# Substitutions in a nanobody against a Runella MmcQ/YjbR family protein

The starting design is a 126-residue nanobody that sits on a mostly helical face of its target, an MmcQ/YjbR family DNA-binding protein from Runella. All structures and outcomes here are computed predictions, with no assay behind them.

Target sequence: MIDVEQAYTILSGVPTAVEVPHFDKPAYKIRGKIFATFNIENKWVTIKLTPEQQTIWCEDPSFYPVPNKWGQYGWTHVDLNRVKKAAFIGAIETACHNIINKEPNRKRK

Starting nanobody: QVQLVESGGGLVQPGGSLRLSCAASGFSFSDGYSLYMGWFRQAPGQGLEAVAAIFSRLGTTYYADSVKGRFTISRDNSKNTLYLQMNSLRAEDTAVYYCAALLFHDDPSRGVQRYWGQGTLVTVSS

Structure prediction before any mutation:
Amino acid sequence: MIDVEQAYTILSGVPTAVEVPHFDKPAYKIRGKIFATFNIENKWVTIKLTPEQQTIWCEDPSFYPVPNKWGQYGWTHVDLNRVKKAAFIGAIETACHNIINKEPNRKRK
Amino acid sequence: QVQLVESGGGLVQPGGSLRLSCAASGFSFSDGYSLYMGWFRQAPGQGLEAVAAIFSRLGTTYYADSVKGRFTISRDNSKNTLYLQMNSLRAEDTAVYYCAALLFHDDPSRGVQRYWGQGTLVTVSS
Repeated sequence: MIDVEQAYTILSGVPTAVEVPHFDKPAYKIRGKIFATFNIENKWVTIKLTPEQQTIWCEDPSFYPVPNKWGQYGWTHVDLNRVKKAAFIGAIETACHNIINKEPNRKRK
Repeated sequence: QVQLVESGGGLVQPGGSLRLSCAASGFSFSDGYSLYMGWFRQAPGQGLEAVAAIFSRLGTTYYADSVKGRFTISRDNSKNTLYLQMNSLRAEDTAVYYCAALLFHDDPSRGVQRYWGQGTLVTVSS
């Protein structure tokens, strides 16, 4: 279980993370790309995974695909009421890793 | 208690190198208590800038664009120590460098906290 204050501290504490408004929810960017949004009222965090990563992570019932086309692209809800701390921080790193190591058009080779 | 102790700062000429160390105590790099460790810097009259970080579970490394290719972050788990190798130093790298860690405590009363060292001064000057 991750409470709202802990989730906020983790998301805002990611190095160089920028909090931006995304409709009525805070979103968190690294290198110009959203890696997570935070639904405080429903106590879930939505992270961007690859579809292959999503399949693996969703073996834990705390993780489930967003129920629309964005879920097909890898967007995944994390239920803060269920998720264990180690799983949450691992999933956050995975989402950040994808952006940090796969920065399109950052350098041409 | 969590402590971060930096060392290795000093005066160096442009183009030179320094290696910063951050000895950590009160937690282990290899347990489930850390999201990342990293280096931040603050130049005179400037805000705090994230320089480099290493995430704990996958070992993902982040570098600010201004230092990428010149600085290397690494860790030695057996010594519980974080390093920053700084090469090709420039005058604009002059700052106080801080080691930081964001830790996850299993104890509900302690929560999640970011810890800071006291800083080590790096001066790059002719």

Numbering is sequential along each chain, not by an antibody scheme. In CDR2, the backbone of residues 57 to 60 hydrogen bonds to target E93, and T60 also bonds to target H97. Binder Y36, A53 and F55 gather around target P15. In CDR3, F104 lies against target I2, I10, K85 and I89, while framework residue D65 forms a salt bridge with target R31.

Each candidate is built from and compared with the working design, meaning the best one so far. Substitutions are always in the binder.

## 1. S56N and R57Y

With S56N and R57Y, the candidate ranks far higher and becomes the working design. Tyrosine gives up arginine's hydrogen bond to the target A86 backbone but adds packing against target W57, keeping the contacts with target G90 and E93. Position 56 only grazes the target either way, and binder D65 loses its salt bridge. The new aromatic contact is a plausible cause, though this pair cannot establish that.

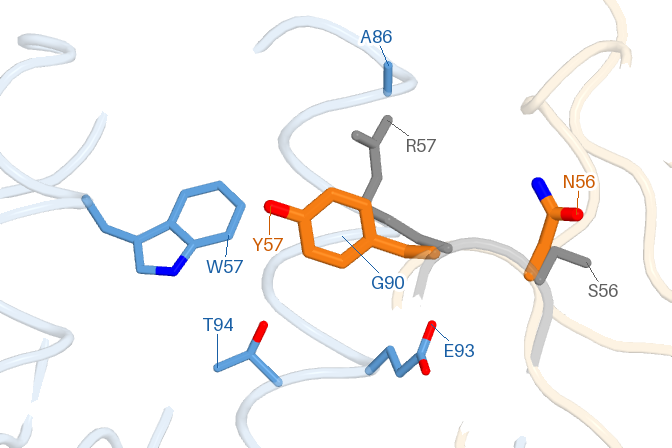
R57Y and S56N near target W57, A86, G90 and E93, with old side chains gray, new ones orange and target residues blue. Dashes in these pictures mark polar contacts in a single prediction; a bond that most other predictions lack is treated as absent in the text.

## 2. T61I

T61I leaves the ranking about level and is not kept. Both side chains merely brush target I100, so the extra hydrophobic surface in CDR2 probably has little to cover.

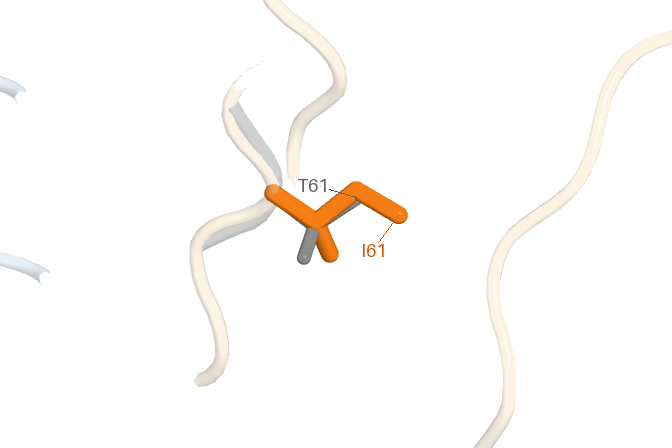
T61I, with no target residue near enough to draw.

## 3. N56T and V112I

N56T plus V112I comes out behind in the prediction. Position 56 stays marginal, and isoleucine in CDR3 meets target Q6, T9 and I10 just as valine does. Binder F104, however, loses contact with target Q6. The added methyl group may crowd this patch, but neither substitution is tested alone.

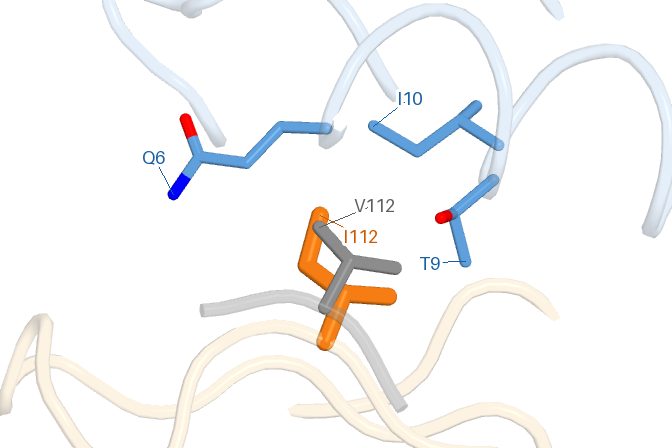
V112I beside target Q6, T9 and I10.

## 4. Y33N

Predicted binding is weaker with Y33N. This CDR1 tyrosine rests on target K85, whereas asparagine finds no stable contact, and binder F104 also loses target I2 and Q6. A ring can lie along a lysine's hydrocarbon stem, and here it may help seat CDR3 too.

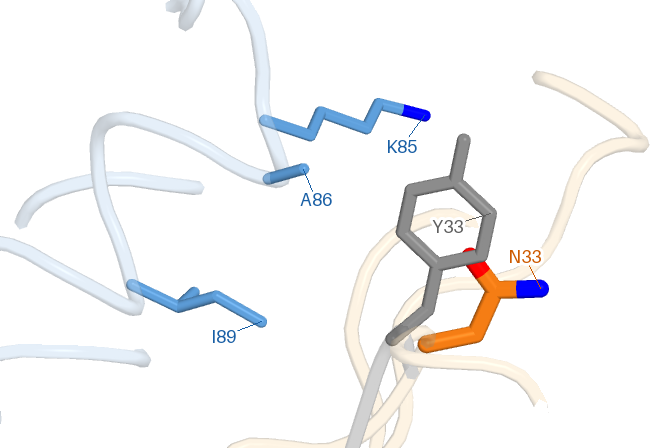
Y33N near target K85, A86 and I89.

## 5. Y36F and Y57H

Combining Y36F with Y57H ranks lower. In CDR1, phenylalanine still covers target P15 but lacks the hydroxyl that bonds to the target G13 backbone. Histidine keeps target G90 and E93 while losing target W57. Either loss could matter, and the return of binder D65's salt bridge does not make up the difference.

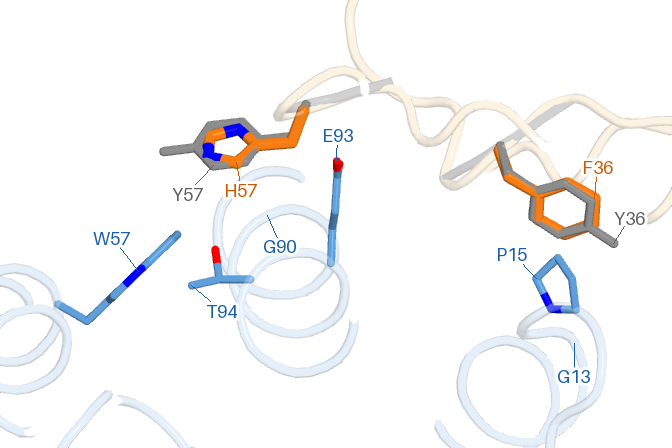
Y36F and Y57H with target G13, P15, W57, G90 and E93.

## 6. Y57F and R114D

The modelled interaction gets weaker with Y57F and R114D. Phenylalanine preserves tyrosine's contacts. In CDR3, arginine's hydrogen bond to the target G13 backbone disappears, and the short aspartate makes no lasting contact. That points toward position 114, although the missing tyrosine hydroxyl could contribute.

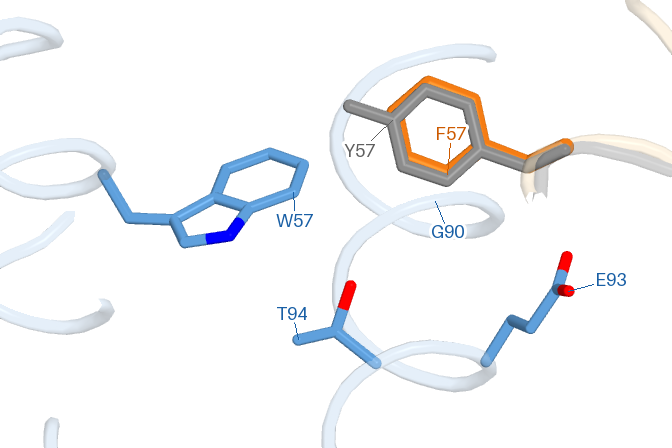
Y57F beside target W57, G90, E93 and T94.

## 7. Y57D and L58G

Y57D with L58G ranks far worse. The nanobody can no longer be placed reliably, so its new contacts are unknown. The old side chains cover target W57, G90, E93 and H97. Removing that packing, adding an acid near target E93 and loosening the loop with glycine could all hurt.

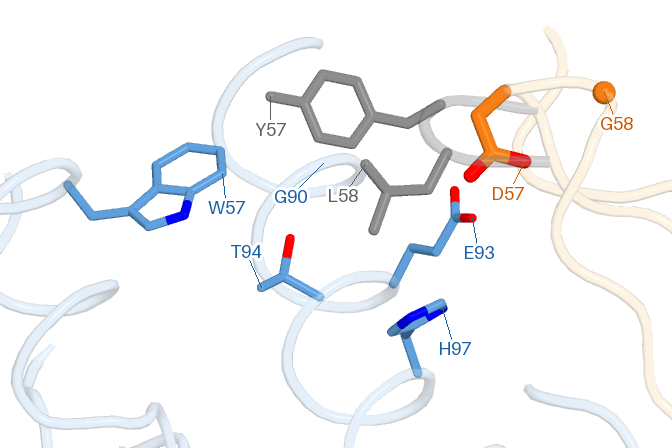
Y57D and L58G laid onto the working design's pose, near target W57, G90, E93 and H97.

## 8. S34A and H105N

S34A and H105N together come out ahead in the prediction, and both join the working design. Residue 34 in CDR1 skims target I89 before and after. In CDR3, histidine's backbone bond to target K85 is lost, with no steady replacement from asparagine. The contacts do not explain this gain.

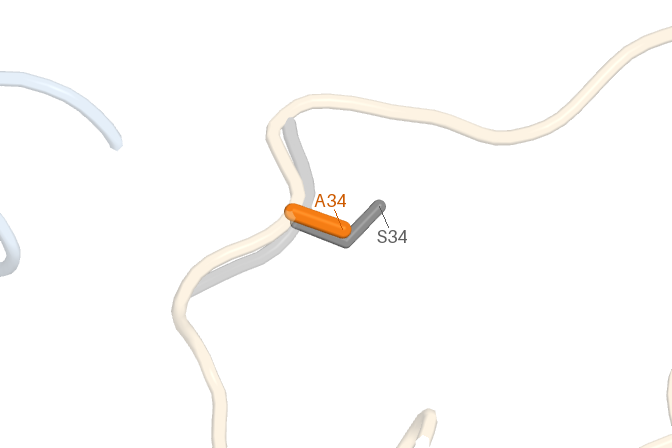
S34A, with no target residue close enough to show.

## 9. T60Y and F104H

With T60Y and F104H, predicted binding is far weaker, and no dependable pose emerges. T60 bonds to target E93 and H97 and fits against target I100, where tyrosine may be too bulky. F104 occupies an isoleucine-rich patch that probably suits polar histidine less well. The two effects cannot be separated.

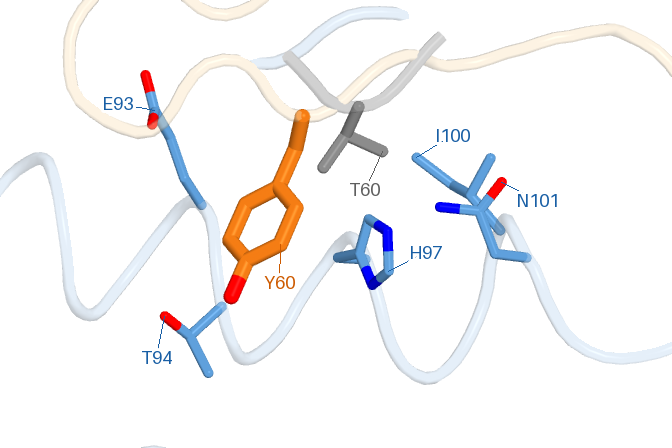
T60Y among target E93, H97, I100 and N101.

## 10. Y62K and R114K

The candidate carrying Y62K and R114K ranks far lower, and its placement is uncertain. In the working design, CDR2's Y62 lies against target T16 and R31, while R114 now only grazes target S12 and G13. Trading a ring for a positive charge beside target R31 is a plausible cost, but it is not isolated here.

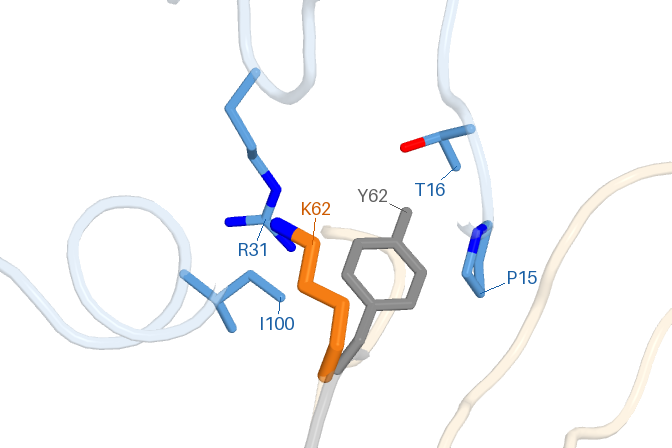
Y62K laid onto the working design's pose, near target P15, T16, R31 and I100.

## 11. L58Y and G59H

L58Y and G59H weaken the modelled interaction. Both positions keep their backbone bonds to target E93, but tyrosine loses leucine's contact with target H97. Replacing glycine may also strain the loop, since glycine allows backbone angles that other residues resist.

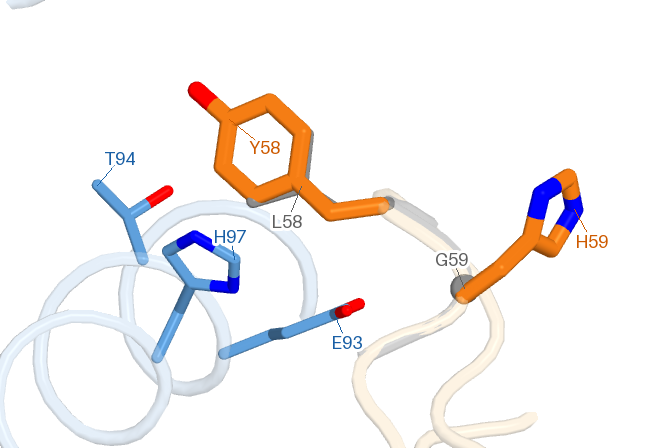
L58Y and G59H beside target E93, T94 and H97.

## 12. A53D

A53D alone falls far behind in the prediction. Alanine in CDR2 sits against target P15, while the aspartate variant has no trustworthy pose. A likely reason is the cost of burying a charge against a nonpolar proline ring.

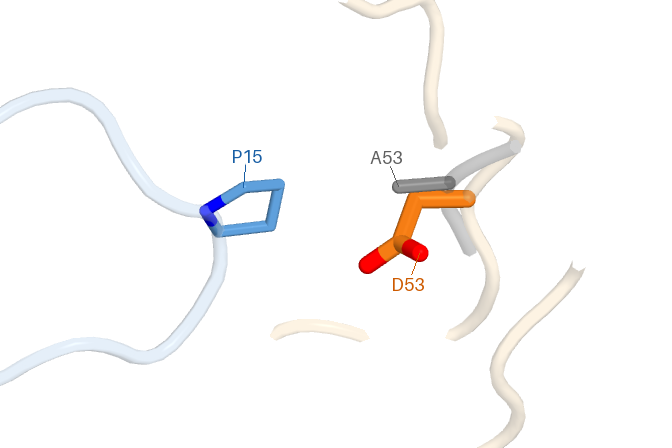
A53D next to target P15.

## 13. A53Y and Y57L

Pairing A53Y with Y57L ranks worse. The new tyrosine touches target P15 and bonds to its backbone, but the neighbours rearrange. Binder Y36 loses its bond to target G13, binder F55 trades target P15 and I100 for C96, and binder F40 reaches the proline. Leucine, meanwhile, misses target W57. Either the rearrangement or the lost aromatic contact could be responsible.

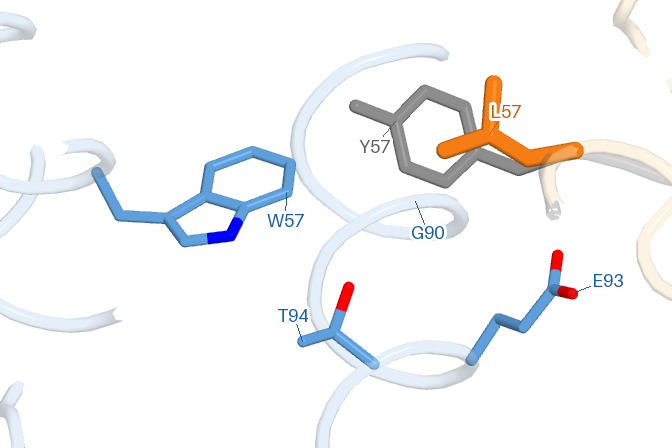
Y57L near target W57, G90, E93 and T94.

## 14. L102M and R114S

L102M with R114S makes predicted binding far weaker. In CDR3, methionine keeps target G13 but touches target T9 in place of I10, and serine loses arginine's light contact. Leucine may fit the hydrophobic surface better, though these modest shifts hardly explain so large a drop.

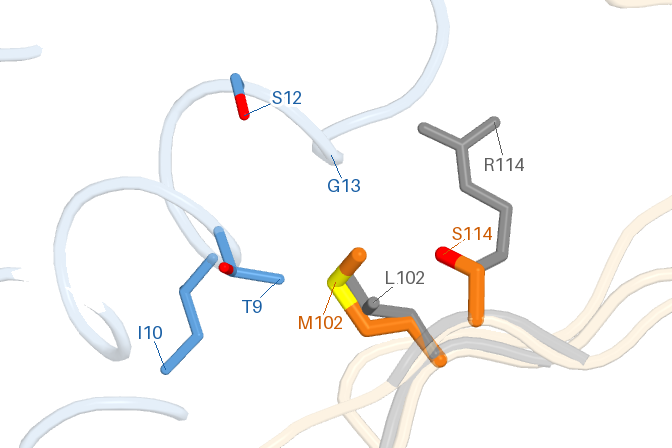
L102M and R114S with target T9, I10, S12 and G13.

## 15. G111Y

G111Y ranks about the same, so the working design stands. This CDR3 glycine scarcely reaches target Q6, and tyrosine makes no consistent contact, suggesting that the ring falls outside the interface.

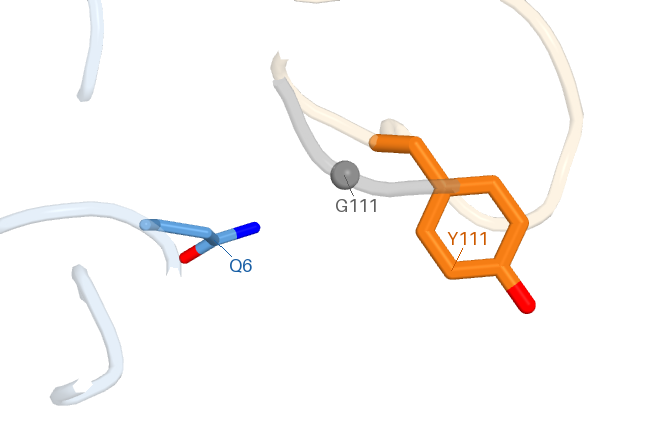
G111Y near target Q6.

## 16. T60D

T60D ranks lower. Aspartate keeps the backbone bond to target E93 and bonds to target H97 and N101, but loses threonine's side-chain bond to E93 and its packing on target E93 and I100. Binder Y62 and Y63 also let go of target R31, while binder L35 and Y57 gain some packing. Placing a negative charge beside the target's glutamate probably outweighs the additions.

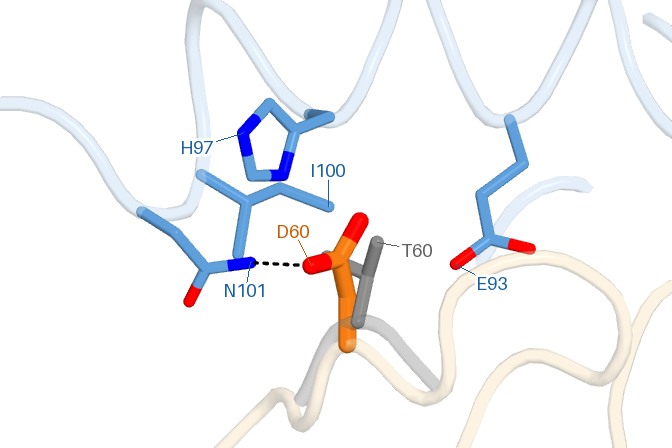
T60D among target E93, H97, I100 and N101.

## 17. N56S

N56S ranks higher and is carried forward, restoring the starting residue. Serine lightly touches target I89 as well as E93, too small a difference to explain the result. Its advantage here suggests that R57Y drives the gain in candidate 1.

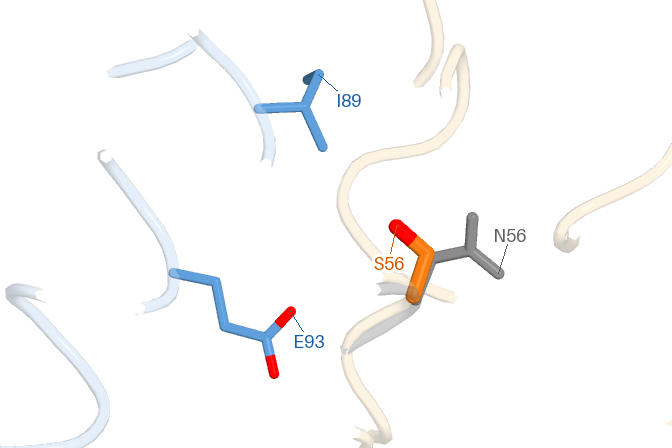
N56S near target I89 and E93.

## What the predictions favor

The best design overall is candidate 17, which differs from the start by S34A, R57Y and H105N. It ranks far higher than the start, and its interface is predicted with confidence.

Final nanobody: QVQLVESGGGLVQPGGSLRLSCAASGFSFSDGYALYMGWFRQAPGQGLEAVAAIFSYLGTTYYADSVKGRFTISRDNSKNTLYLQMNSLRAEDTAVYYCAALLFNDDPSRGVQRYWGQGTLVTVSS

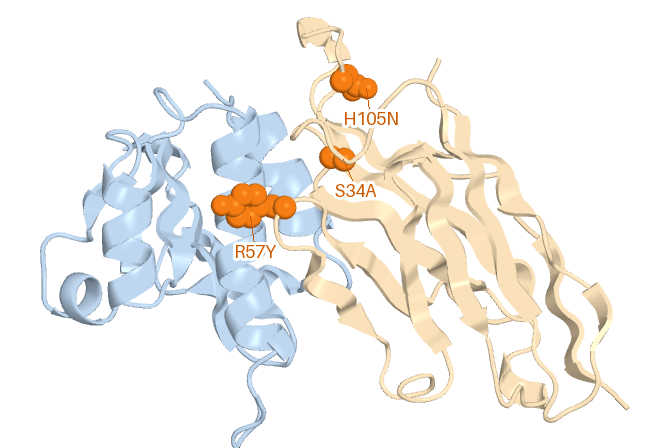
The final complex, with the target pale blue, the binder pale orange and side chains that differ from the start as orange spheres.

The predictions favor a CDR2 backbone that hydrogen bonds to target E93, with a small, neutral threonine at binder position 60 and serine over asparagine at 56. Tyrosine at 57 appears to suit target W57. Single substitutions also support a ring at binder position 33, against target K85, and a small nonpolar residue at 53, against target P15.

Paired substitutions give less direct support for keeping binder L58 and G59, hydrophobic L102 and F104, aromatic Y62, and Y36 and R114 as hydrogen bond donors to the target G13 backbone. Binder A34 and N105 are favored together, for unclear reasons.

Added bulk at binder positions 61 and 111 brings no predicted benefit. The clearest things to avoid are acidic side chains beside target P15 or E93, and small polar replacements for rings that already lie against the target.